# Editing a minibinder against a Kiritimatiellota Dabb family protein

The starting design was an 89-residue helical minibinder, modelled against the helices and strands of a Dabb family protein from Kiritimatiellota.

Target sequence: MIKHIVIWTMKEEATLEQKTEMKNRLEALDGKVSELRKIEVGIDDDSGTISLTSEFDSIDDLNAYQEHPDHQAVVGLVRTLVCSRIACDYTA

Starting design: SDRLYNYALFLKNIDKEPEELAEVFSKEVVERVLLPFVSSKREYERKIKYLVKRGKEKIEEYRKRGLSEEAKEELFDKMEMMVYGFFLN

Predicted starting complex, target first:
């Protein structure tokens, strides 16, 4: 089991409406990307960050998720709202 | 814009061997645009290796169909989004 954890620092100009759209579109990948076992997105307005918690059966499944067309469509929105990223991928 | 710069980079290298095009494109896009989204050297190297493999396969697929101007832009869009997908999420 691979846990894929991401924290983005959001651009200062990103509105709550835009952050909510990002959350909703990321979570909507559940059931569309078969390799994606679980996904949850949290918004922390106080720190200006958004977190992603996700699970995959393997590294190969994580790679397939990251190149999946439905995921790539959401990345188009993400790139407009974020200014940096840190990730933690671990075996559980 | 980053897209215009990335497309110019892609077209500059379009006649290279598939592996070389994929490598130059992926590395230059990350190093110019996506450095804030790279967490470590090991992550960078692992992801670049994967992107070069997948990019080579995609370039070969498109060359078999023929590289019309429309096909070049479609190939570029797929390669750019693949690089962004691996480093932004």
């Amino acid at each position: 089991m691979i846990k894929h954890i991401v924290i983005w620092t959001m651009k200062e100009e990103a509105t709550l409406e835009q952050k909510t759209e990002m959350k909703n579109r990321l979570e909507a990948l559940d059931g569309k990307v078969s390799e994606l076992r679980k996904i949850e997105v949290g918004i922390d307005d106080d720190s200006g960050t958004i977190s992603l918690t996700s699970e995959f059966d393997s590294i190969d499944d994580l790679n397939a998720y990251q190149e999946h067309p439905d995921h790539q469509a959401v990345v188009g929105l993400v790139r407009t709202l974020v200014c940096s990223r840190i990730a933690c991928d671990y075996t559980a | 814009s980053d897209r215009l710069y990335n497309y110019a980079l892609f077209l500059k290298n379009i006649d290279k061997e598939p592996e070389e095009l994929a490598e130059v494109f992926s590395k230059e896009v990350v190093e110019r645009v996506l450095l804030p989204f790279v967490s470590s050297k090991r992550e960078y190297e692992r992801k670049i290796k994967y992107l070069v493999k997948r990019g080579k396969e995609k370039i070969e697929e498109y060359r078999k169909r023929g590289l019309s101007e429309e096909a070049k832009e479609e190939l570029f869009d797929k390669m750019e989004m693949m690089v962004y997908g691996f480093f932004l999420n």

The binder's loop residues P36 and F37 lay along the target's V82 to R85 stretch. From binder helix 3, E43 formed a salt bridge with target R85, while Y50 and R54 engaged target E67. Helix 4 ran across the target's helical surface and led to the terminal N89, which sat among target H4, W8, Y65 and H71.

All structures and effects on binding described here were computed, not measured.

## F37N

The first candidate, F37N, was predicted to destabilize the complex and was dropped. The phenylalanine had rested against target V82, C83, S84 and R85, whereas asparagine gave no reliable bound arrangement. A small polar amide probably could not replace the ring's broad nonpolar surface.

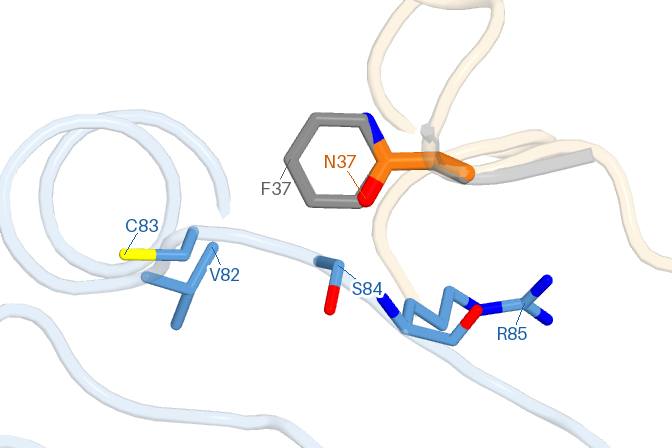
F37N beside target V82, C83, S84 and R85, with the old side chain gray, the new one orange and target residues blue. These views use one predicted model apiece and draw its polar contacts as dashes; a bond that most other predictions lack is treated as absent in the text.

## L88Y

L88Y came out ahead in the prediction and became the running best. Tyrosine kept leucine's backbone hydrogen bond to target W8 and its contacts with V75 and R79, and also reached V82. Binder N89 gained a hydrogen bond to target H4. The longer aromatic side chain plausibly covered this largely nonpolar patch more fully.

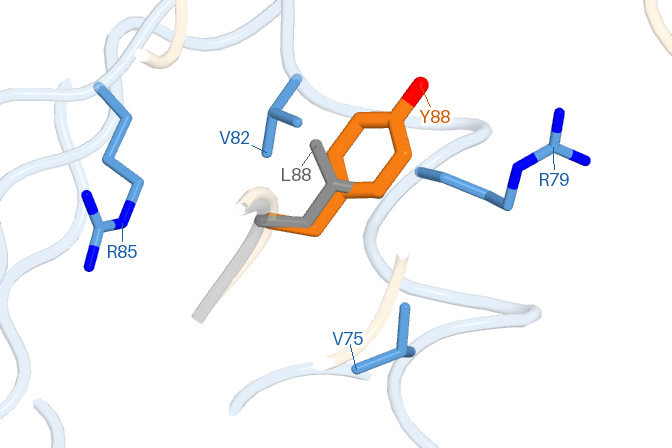
L88Y with target V75, R79, V82 and R85.

## S39N/M81K

Together, S39N/M81K were predicted to stabilize the complex, and both were carried forward. In the binder's loop, asparagine preserved serine's hydrogen bond to the backbone of target A87 and added packing against I86 and A87. On helix 4, lysine met target Q72 as methionine had. The visible gain was at position 39, but neither edit was tested alone.

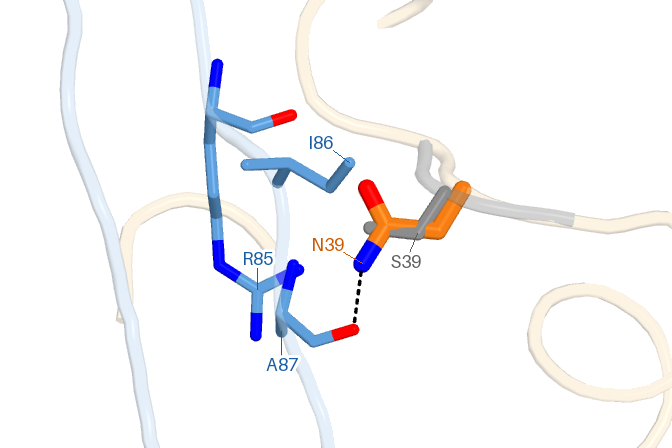
S39N with target R85, I86 and A87.

## R54E/G85Q

R54E/G85Q fell far behind the running best in the prediction. Binder R54 had formed a salt bridge with target E67, and G85 had grazed target Q66, H71 and V75; the edited binder could not be placed with confidence. Glutamate may have repelled E67, and glutamine may have crowded a space suited to glycine, but their effects could not be separated.

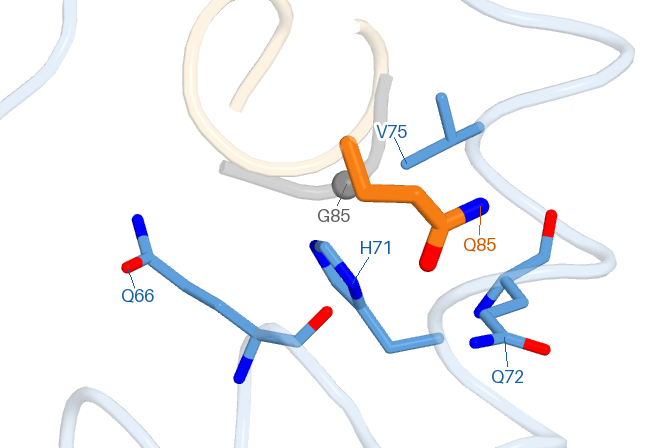
G85Q with target Q66, H71, Q72 and V75.

## F86M

F86M came out ahead in the prediction and joined the running best. Phenylalanine had touched target N63, Q66 and E67, while methionine retained only Q66. However, neighbouring binder F87 gained a backbone hydrogen bond to target R85. A flexible side chain may have let the end of helix 4 settle more favorably.

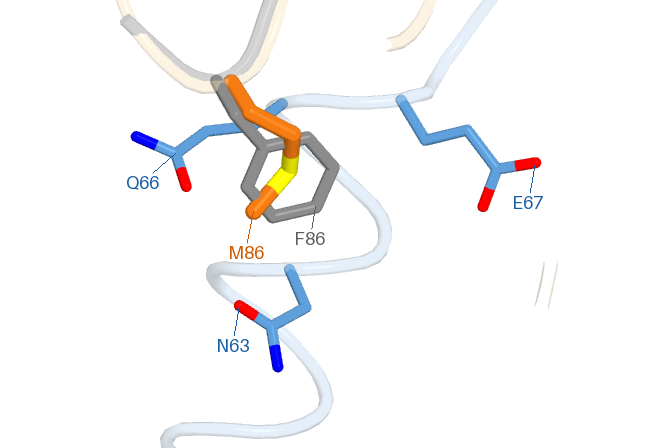
F86M with target N63, Q66 and E67.

## Y88L

The reversion Y88L was predicted to destabilize the complex greatly, so tyrosine stayed. Leucine held the backbone hydrogen bond to target W8 and still met V75 and R79, but fell short of V82. This mirrored L88Y and supported the inference that tyrosine's extra reach mattered.

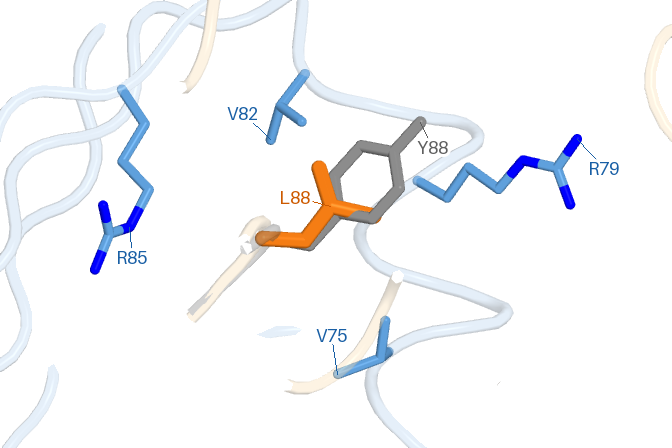
Y88L with target V75, R79, V82 and R85.

## I48V

I48V left the prediction about level and was not kept. Neither side chain at this helix 3 position made lasting contact with the target, and the binder apparently tolerated the smaller one.

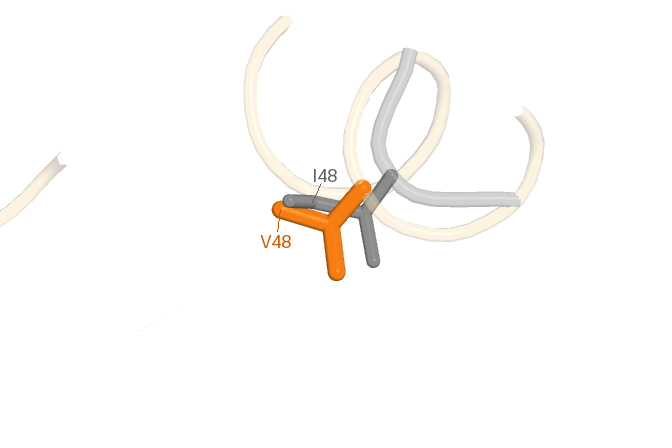
I48V, with no target residue near enough to draw.

## L9F/M82Y

The L9F/M82Y candidate came out behind in the prediction and was set aside. Position 9 on binder helix 1 had no stable target contact before or after, and tyrosine at 82 lay against target E67 just as methionine had. The contacts did not explain the loss.

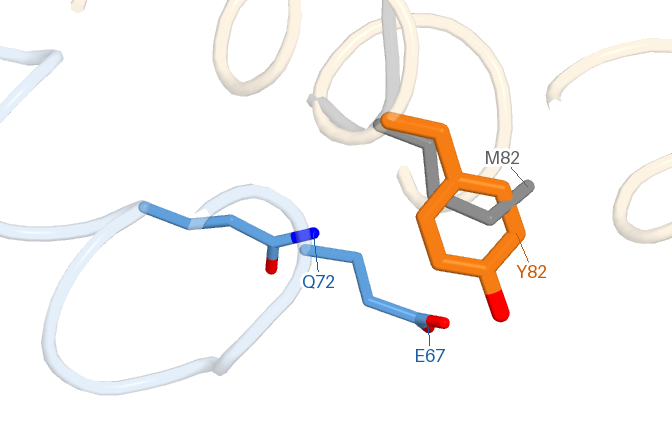
M82Y with target E67 and Q72.

## V52I

With V52I, predicted stability was essentially unchanged, and the running best stood. Neither valine nor isoleucine at this helix 3 position engaged the target consistently, so the added bulk seemed to offer the interface nothing.

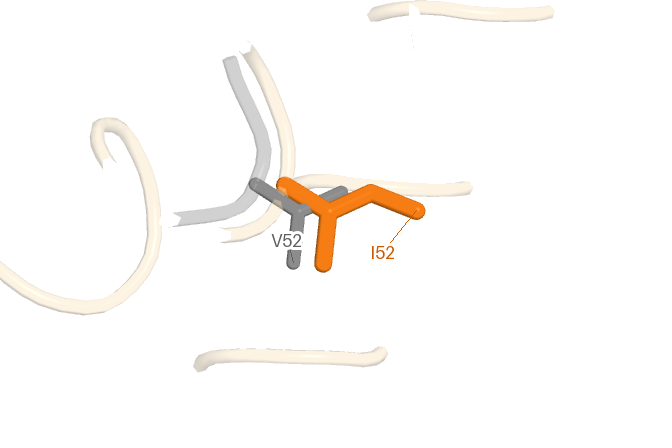
V52I, with no target residue within drawing range.

## F37R/K47Q

F37R/K47Q was predicted to destabilize the complex severely and was discarded. Arginine only brushed target C83, S84 and R85, giving up phenylalanine's packing and its backbone hydrogen bond to R85. Binder P36 lost its hold on target S84 and R85, and binder N39 its bond to the R85 backbone.

Glutamine at 47 removed a positive charge near target R85, and new contacts linked binder R46 to target I59 and binder N89 to target Q66, without making up the difference. Disruption of the loop was a plausible cause, consistent with F37N, although the edits came together.

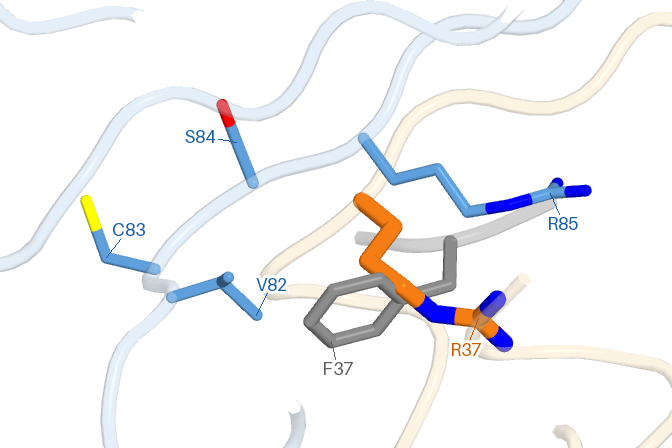
F37R with target V82, C83, S84 and R85.

## N89Q

N89Q landed far behind in the prediction, and asparagine was retained. Glutamine kept the backbone hydrogen bonds to target H4 and R85 and the bonds to Y65 and H71, and newly touched L52, but lost the side-chain hydrogen bond to H4. Its extra methylene probably shifted the amide within a pocket that fitted the shorter residue.

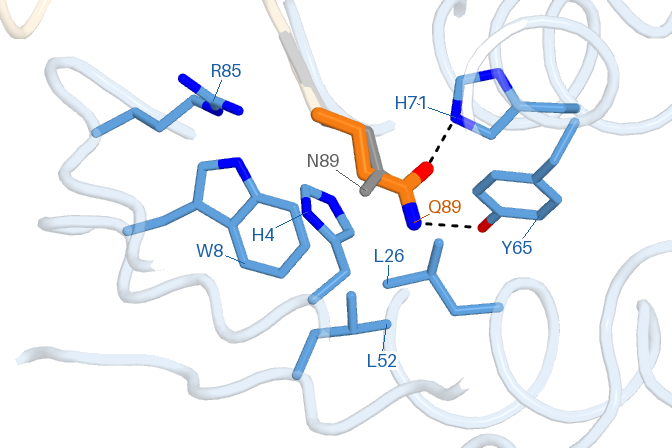
N89Q with target H4, W8, L26, L52, Y65, H71 and R85.

## R54P

R54P brought a large predicted destabilization and was rejected. Arginine's packing and salt bridge with target E67 gave way to a complex with no dependable geometry. Proline removed the charge and may also have distorted binder helix 3.

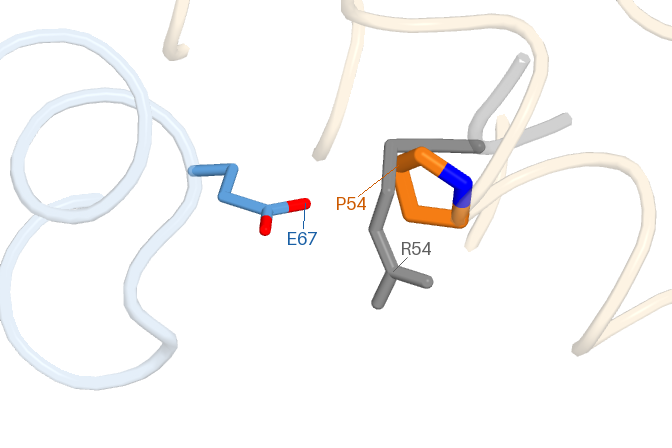
R54P with target E67.

## P36S

P36S came out far behind the running best in the prediction. Serine still touched target S84 and kept the backbone-to-backbone hydrogen bond with R85, while binder N89 gained a backbone bond to target Q66. These contacts did not account for the result; proline's rigidity may have held the loop in shape.

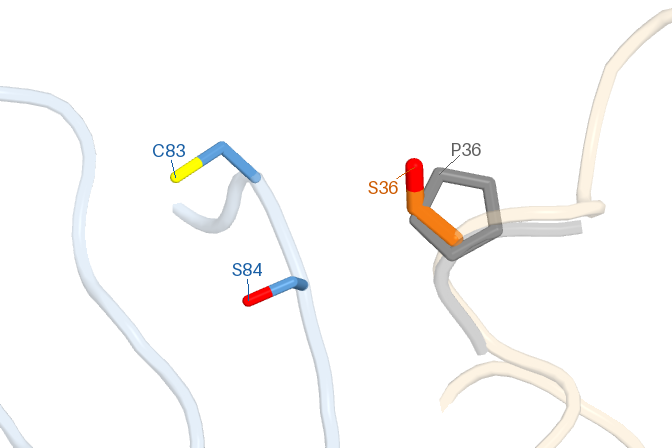
P36S with target C83 and S84.

## R54Q

R54Q was predicted to destabilize the complex strongly, so arginine remained. Glutamine made only glancing contact with target E67 in place of the salt bridge, and binder Y84 lost its hydrogen bond to target R79. Because glutamine suits helices, this pointed to the loss of arginine's charge and reach, a loss shared by every replacement at this position.

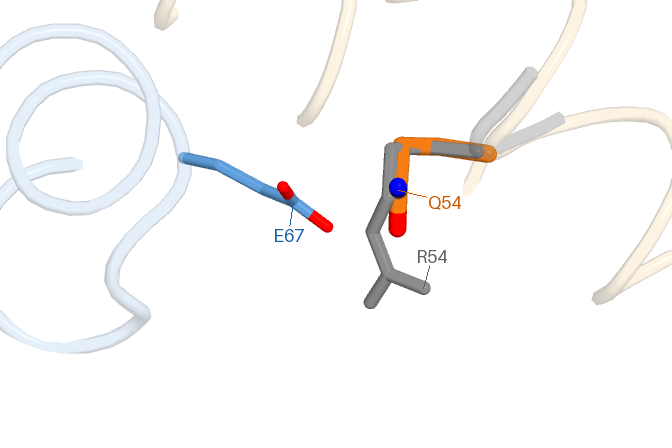
R54Q with target E67.

## R46K/M82Y

R46K/M82Y fell behind in the prediction and was not adopted. Binder R46 had formed a hydrogen bond to target N63 and a salt bridge with target D89, and lysine sustained neither. Position 82 still met target E67. Arginine's broad guanidinium group may have been needed to span both partners, although M82Y could also have contributed.

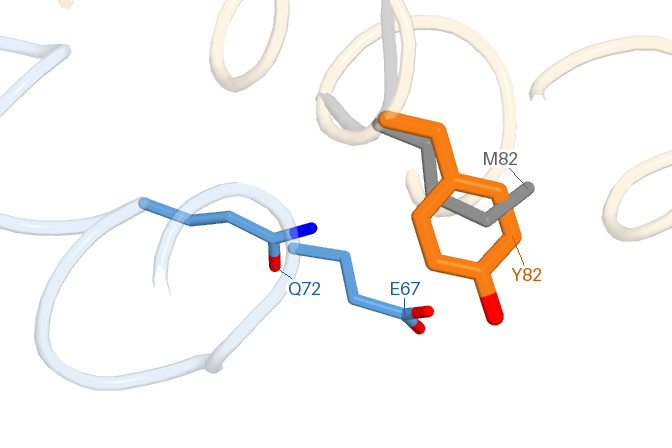
M82Y with target E67 and Q72.

## D77E/M82Y

D77E/M82Y was predicted to destabilize the complex, leaving the running best in place. Neither acid at binder position 77 held a target contact, and position 82 stayed against target E67, so the contacts offered no explanation. Every candidate containing M82Y had come out behind, which cast suspicion on it without isolating it.

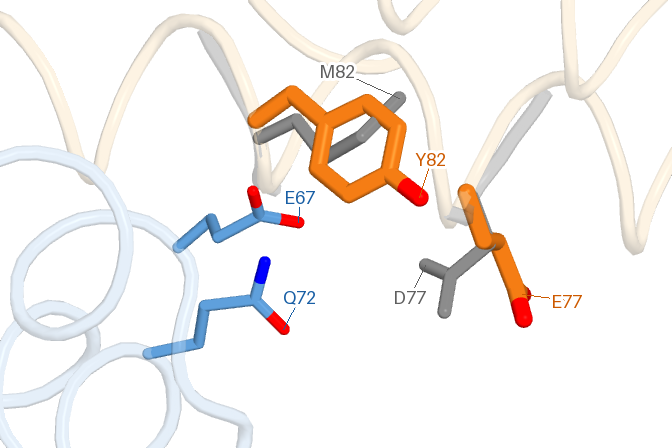
M82Y and D77E with target E67 and Q72.

## N39L

N39L dropped far behind in the prediction and was discarded. Leucine leaned on target I86 and A87 but lost asparagine's hydrogen bonds to R85 and A87. Binder P36 also lost its contacts with target S84 and R85. The strand's backbone apparently needed a polar partner here to anchor the loop.

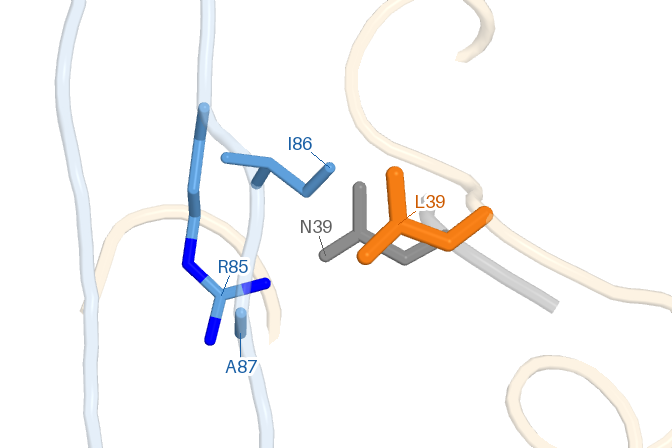
N39L with target R85, I86 and A87.

## K47L

K47L came out about even in the prediction and was not carried forward. Leucine removed the like charge beside target R85 and skimmed Q66. Binder M86 gained contact with target N63 and a backbone hydrogen bond to Q66, but binder N39 lost its bonds to target R85. The gains and losses may have cancelled.

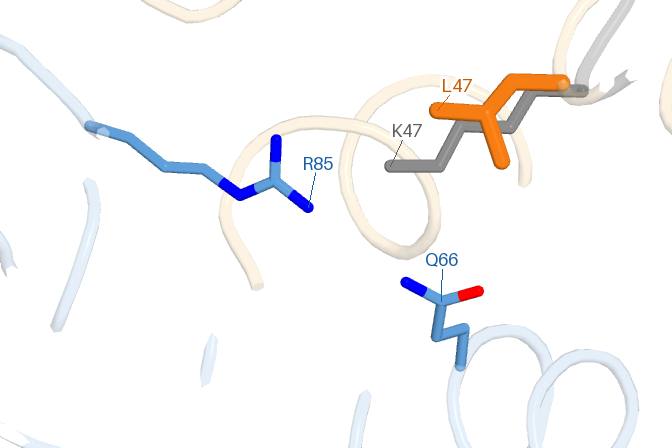
K47L with target Q66 and R85.

## The overall best: S39N/M81K/F86M/L88Y

The best design combined S39N/M81K/F86M/L88Y. It came out far ahead of the starting design in the prediction, with a confidently modelled interface.

Final sequence: SDRLYNYALFLKNIDKEPEELAEVFSKEVVERVLLPFVNSKREYERKIKYLVKRGKEKIEEYRKRGLSEEAKEELFDKMEKMVYGMFYN

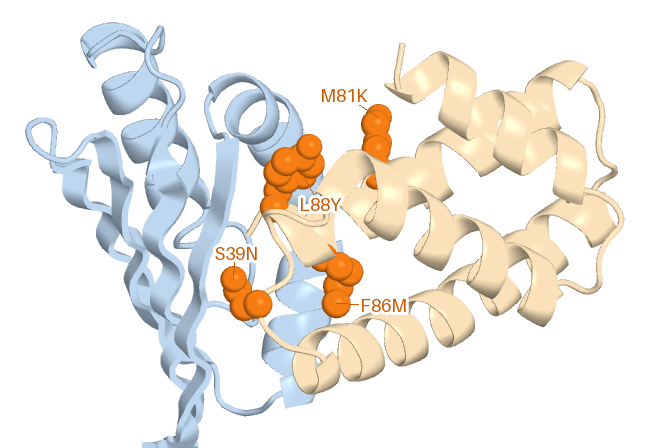
The whole final complex, with the target pale blue, the binder pale orange and side chains that differ from the start as orange spheres.

## What this target wants from a binder

Along the target's V82 to A87 stretch, the predictions favored a binder loop with rigid proline at 36, aromatic phenylalanine at 37 and hydrogen-bonding asparagine at 39. Serine at 36, polar or charged residues at 37 and leucine at 39 appeared only in candidates that fell behind.

On binder helix 3, they favored arginine at 54 opposite target E67 and, less certainly, arginine at 46 between target N63 and D89. Binder E43, Y50 and Y84 also made polar contacts but were never varied. K47L, I48V and V52I made little difference.

At the binder's C-terminal end, the predictions preferred flexible methionine to phenylalanine at 86, a tyrosine at 88 long enough to reach target V82, and asparagine at 89 bonded to target H4, Y65 and H71. They argued against shortening 88 or lengthening 89. Tyrosine at 82 and glutamine at 85 remained suspect, and lysine at 81 unproven, because each appeared only alongside another edit.